# Side chain by side chain: a minibinder for a helix-turn-helix protein

The target is a helix-turn-helix protein from the bacterial phylum Bacillota, possibly one domain of a longer chain. Its binding site is a mostly helical surface of aromatic and aliphatic side chains, bordered by loops and charged residues.

Target sequence: MGDKKEELKNQIETLKNIRTDLGLNRKQFSEYMDIPIRTLEEWEAGRRKMPDYVLRLILYYSKMEKILDDRGSVRREDIDGAE

The binder has 64 residues and meets the site mainly through its second and third helices.

Starting sequence: SELEAAAEQAKGMSLEYAELMRRIIYSMFDKMQERTGGNPPPEFEEGSKKDIREADLEVRIVAQ

Each design makes substitutions in the template, meaning the best design so far. Every structure here, like every gain, loss or tie, is a computational estimate rather than a measurement.

## Around the target's C-terminal helix

The first design makes F44->M in helix 3, where the phenylalanine rests against target L57 and Y60. The variant's predicted affinity is maintained. Methionine keeps target Y60 and trades L57 for K63 and M64, suggesting that a flexible hydrophobic chain can stand in for the ring. A tie leaves the template unchanged.

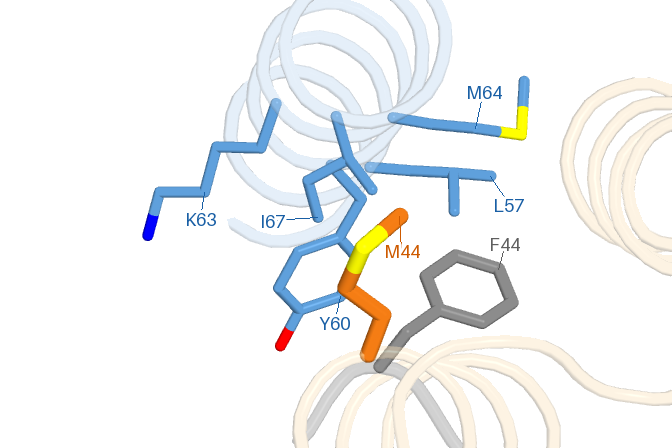
F44->M beside target L57, Y60, K63 and M64, with the old side chain gray, the new one orange and target residues blue. Throughout, dashed lines are the polar contacts of just the one model drawn; the text goes by what most predictions agree on, which may be fewer bonds.

T36->D replaces a helix 2 threonine that touches target M64. It seems to diminish predicted affinity sharply. The variant cannot be placed reliably on the target, so its contacts are unknown, though a charge beside methionine is plausibly costly.

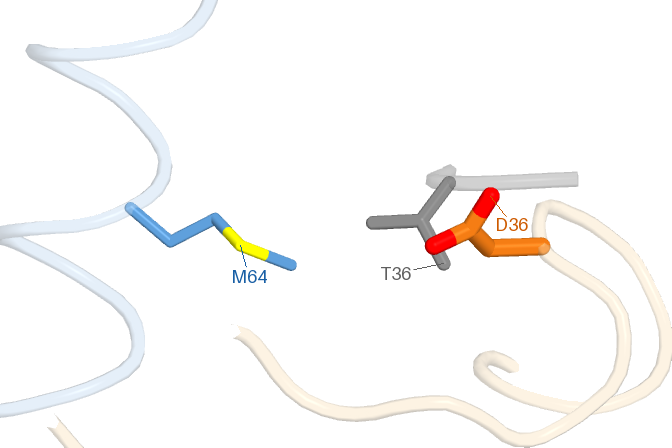
T36->D near target M64, with the variant laid onto the template's pose.

M32->V/A55->W alters a helix 2 contact with target Y61 and M64 and a helix 3 contact with target Y53. Modelled binding trails that of the template. Both new residues keep those partners, but binder R35 loses its hydrogen bond to target Y32, and binder E54 leaves target Y53. Either substitution could be responsible.

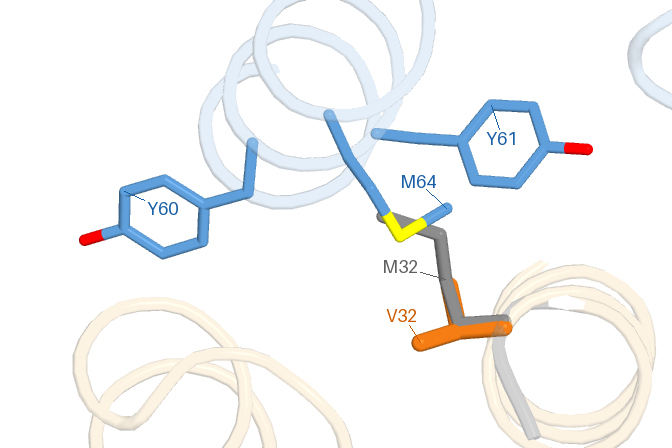
M32->V with target Y60, Y61 and M64.

## Along the binder's second helix

M28->I changes a residue lying against target L57 and I58. The variant's predicted affinity increases. Isoleucine holds both contacts and adds target M33 and Y61, so its branched shape may fit this hydrophobic patch better. This design becomes the template.

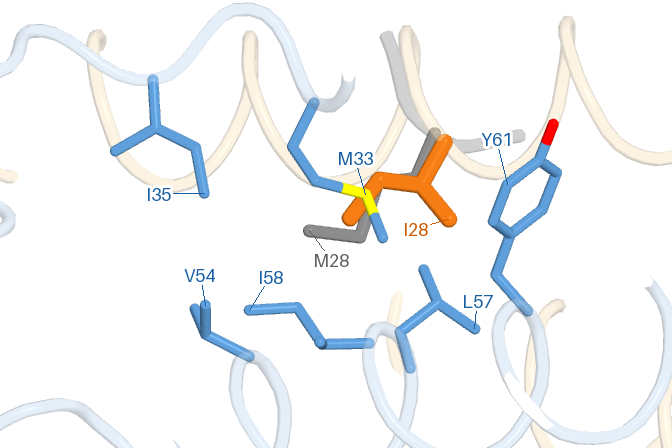
M28->I among target M33, L57, I58 and Y61.

K31->W swaps out a lysine that leans on target Y61. In the model, it seems to diminish affinity. Tryptophan touches target Y61 and E65, while binder M32 loses its own contact with that tyrosine. The bulky ring may be gaining room at a neighbor's expense.

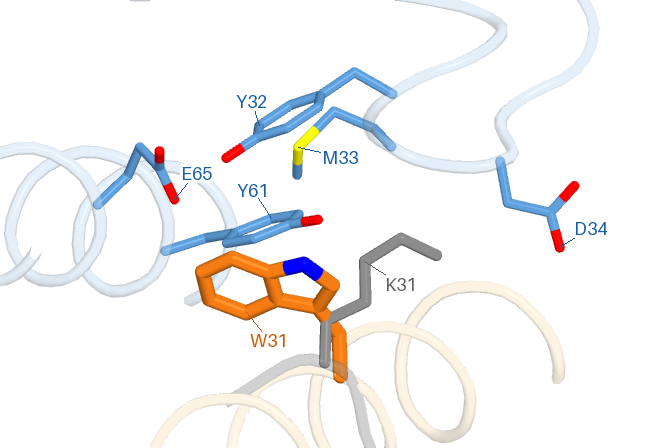
K31->W near target Y32, Y61 and E65.

Y17->D replaces a tyrosine that lies against target R48 and hydrogen-bonds to target W43 and the K49 backbone. Computed binding falls behind the template's. Aspartate forms a salt bridge with target R48, which apparently cannot repay the loss of the ring and its hydrogen bonds.

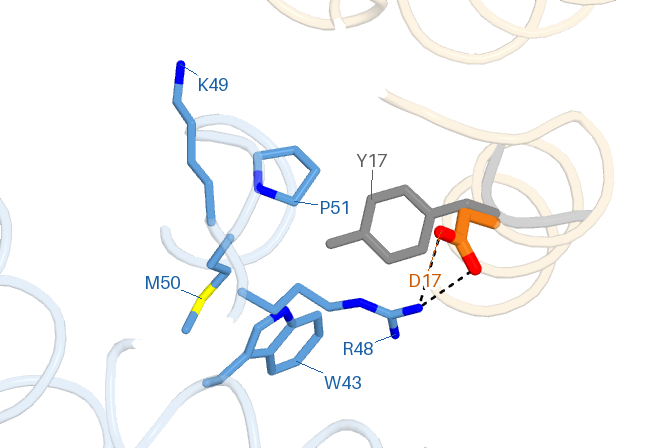
Y17->D with target W43, R48 and K49.

I25->K/E54->R changes an isoleucine nestled against target Y53, V54 and L57, plus a helix 3 glutamate that grazes Y53. Predicted affinity decreases steeply. Both new residues touch target Y53, and the lysine keeps L57 but loses V54. Burying a charge is one possible cause and placing arginine near target R56 another, but this design cannot separate them.

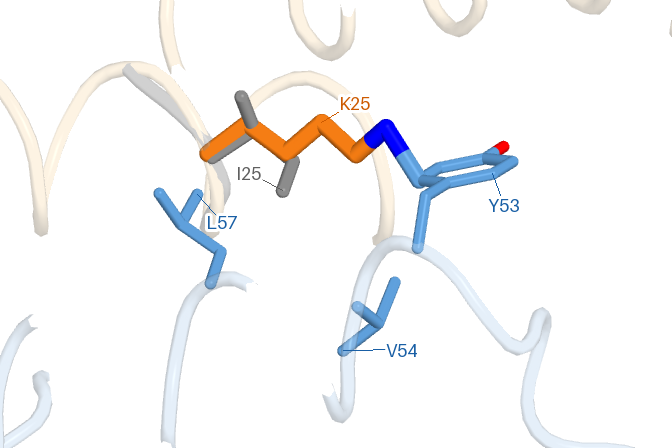
I25->K with target Y53, V54 and L57.

I28->L returns to the residue facing target M33, L57, I58 and Y61. It seems to leave predicted affinity intact. Leucine reaches the same partners, so the exact branch point probably matters little. The template keeps I28.

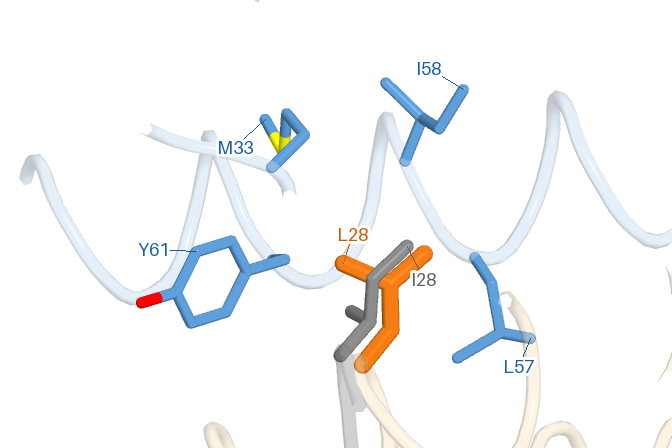
I28->L among target M33, L57, I58 and Y61.

## Where helix 3 meets target Y53

E58->V replaces a glutamate that both touches and hydrogen-bonds to target Y53. Modelled binding far surpasses that of the template. Valine gives up the hydrogen bond but stays against the ring, while binder Q9 in helix 1 gains hydrogen bonds to the side chain and backbone of target D52. A carboxylate is expensive to strip of water, so a nonpolar neighbor may suit the tyrosine better, and the new bonds may help too. V58 is carried forward.

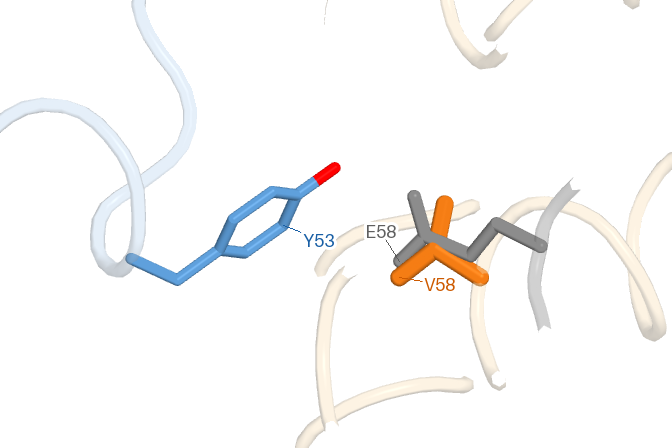
E58->V beside target Y53.

D51->N neutralizes an aspartate that contacts target Y53 and L57 and forms a salt bridge with R56. The variant's predicted affinity holds steady. Asparagine still touches target Y53 and hydrogen-bonds to R56, which suggests the charge is dispensable. The template retains D51.

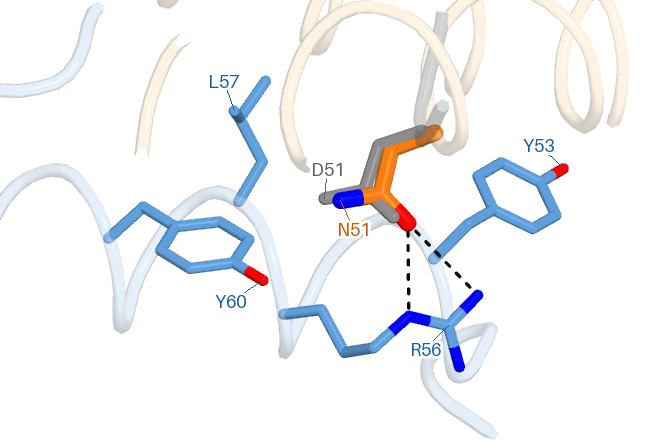
D51->N with target Y53, R56 and L57.

## Across the hydrophobic face

I24->L/F44->V changes a helix 2 contact with target I35, along with the phenylalanine that in this template meets target Y60, K63, M64 and I67. The pair seems to preserve computed affinity. Leucine adds target W43, valine loses target I67, and binder M32 picks up target L57 and Y60. Gains and losses may cancel, and neither substitution is kept.

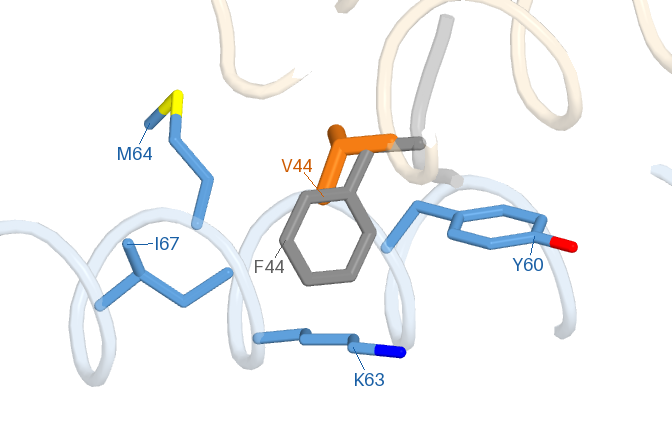
F44->V with target Y60, K63, M64 and I67.

L20->T alters a helix 2 leucine resting on P36 in a target loop. Predicted binding resembles that of the template, which stays as it is. Threonine only brushes the proline, but binder I24 now contacts it, perhaps compensating.

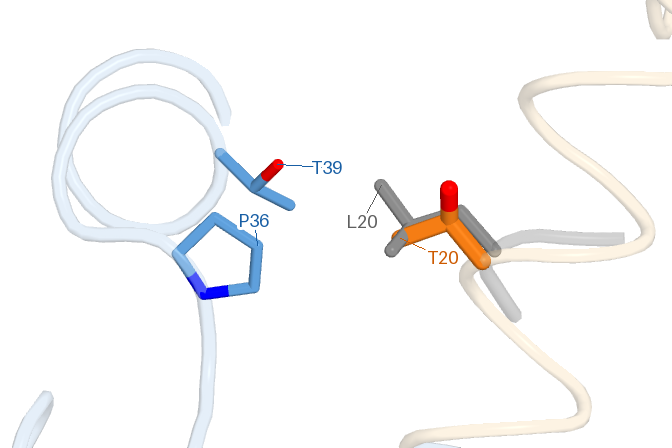
L20->T near target P36 and T39.

I28->V shortens a side chain that currently touches target L57 and Y61. Modelled affinity is maintained. Valine keeps both and reaches target M33, so this patch appears to accept a range of branched aliphatic residues. Isoleucine stays.

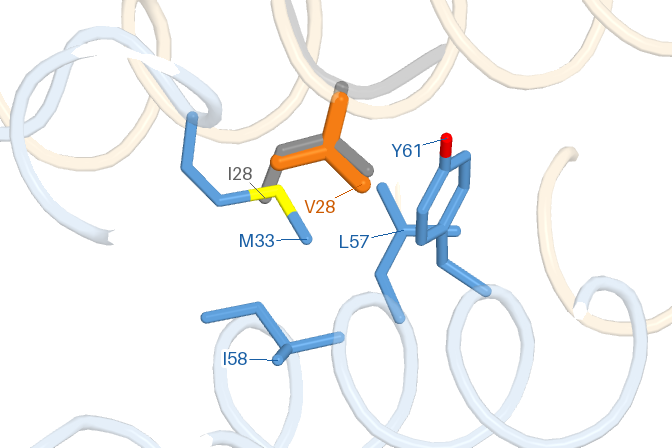
I28->V among target M33, L57, I58 and Y61.

I25->S/F44->L replaces the isoleucine on target Y53, V54 and L57 and the phenylalanine on target Y60, K63, M64 and I67. Together they seem to enhance predicted affinity. Serine only skims the old partners, leucine keeps all but target I67, and binder P41 takes up that contact. Binder I24 and M32 also gain target P36 and Y60, respectively. Smaller side chains may let the helices settle differently, though neither substitution can be credited alone. Both enter the template.

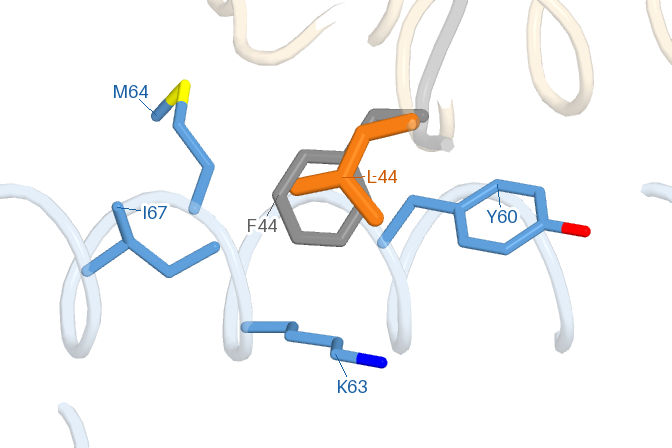
F44->L with target Y60, K63, M64 and I67.

## Around the rim of the site

S27->K lengthens a helix 2 serine that lies just within reach of target M33 and D34. Computed binding is much like the template's. Lysine rests against target D34 without forming a salt bridge, which may be why the opposite charges bring no clear benefit. S27 remains.

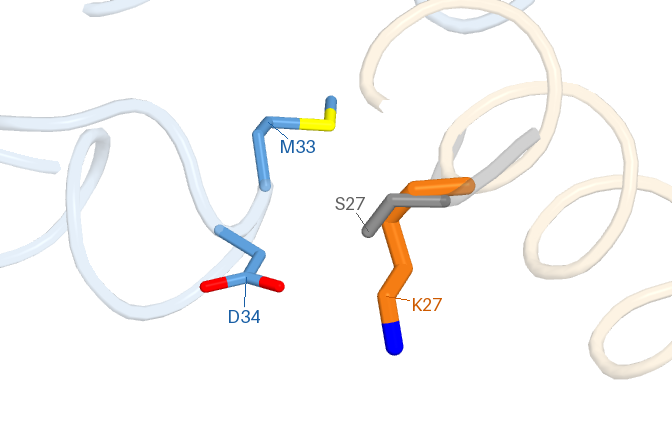
S27->K beside target M33 and D34.

Q9->M/R35->L replaces the glutamine hydrogen-bonded to target D52 and a helix 2 arginine that pairs with target E65 and touches M64 and L68. Predicted affinity is essentially unchanged. Methionine lies along target P51, D52 and Y53, while leucine keeps the arginine's neighbors and adds target Y61. New packing may offset the lost polar bonds, and the pair is not adopted.

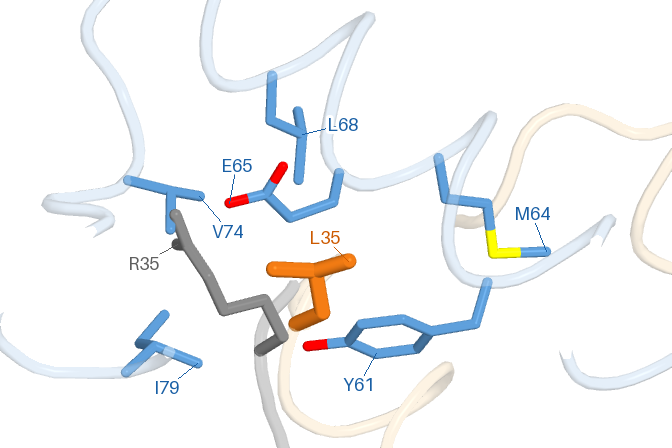
R35->L with target Y61, M64, E65 and L68.

L44->W enlarges the helix 3 residue facing target Y60, K63 and M64. It seems to weaken modelled affinity. Tryptophan adds target I67, but binder P41 loses that contact, and binder K31 loses a hydrogen bond to the backbone of target Y32. The large ring may be shifting the binder's seat.

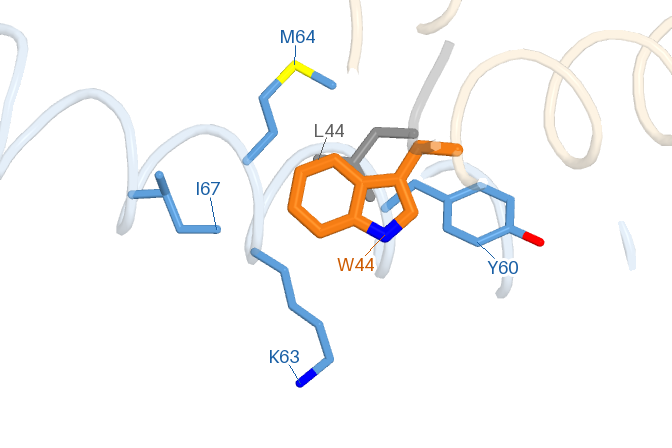
L44->W with target Y60, K63, M64 and I67.

D51->A trims the aspartate that pairs with target R56 and touches Y53 and L57. Predicted binding resembles that of the template, so D51 stays. Alanine retains target Y53 and L57 without engaging R56, again implying that this salt bridge contributes little.

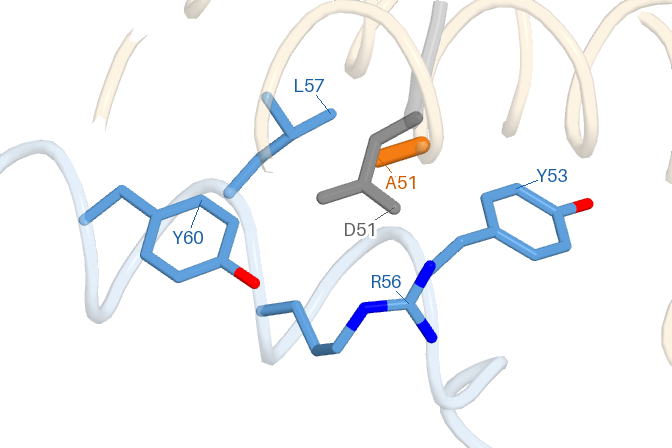
D51->A with target Y53, R56 and L57.

## The whole interface

The best design carries I25->S/M28->I/F44->L/E58->V. It is predicted to bind far better than the starting sequence, and its interface is modelled with confidence.

Final sequence: SELEAAAEQAKGMSLEYAELMRRISYSIFDKMQERTGGNPPPELEEGSKKDIREADLVVRIVAQ

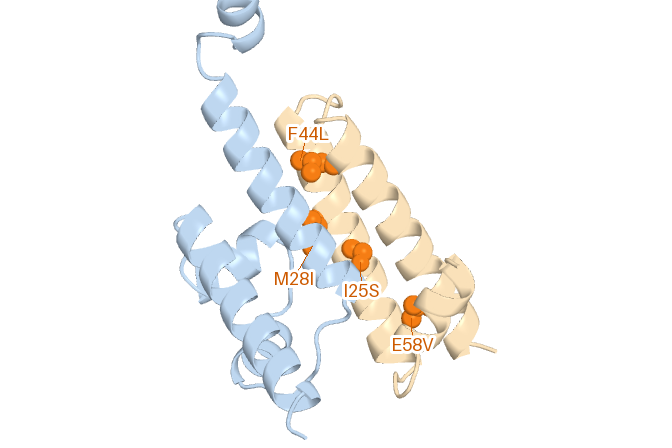
The final complex, with the target pale blue, the binder pale orange and side chains that differ from the start as orange spheres.

The predictions favor modestly sized nonpolar side chains against this target's hydrophobic face. The clearest case is binder position 58, where valine suits target Y53 far better than glutamate does. Position 28 prefers a branched aliphatic residue near target M33 and L57, with isoleucine, leucine and valine about equal. Serine at 25 and leucine at 44 are favored as a pair.

Elsewhere on the binder, the models support keeping Y17, whose ring and hydrogen bonds engage target W43, R48 and K49. Positions 20, 27 and 51 tolerate the alternatives tried, as do 9 and 35 when changed together.

The predictions argue against aspartate at binder positions 17 or 36, tryptophan at 31 or 44, and the combinations I25->K/E54->R and M32->V/A55->W. On this surface, they favor a compact fit over added bulk or new charges beside hydrophobic residues.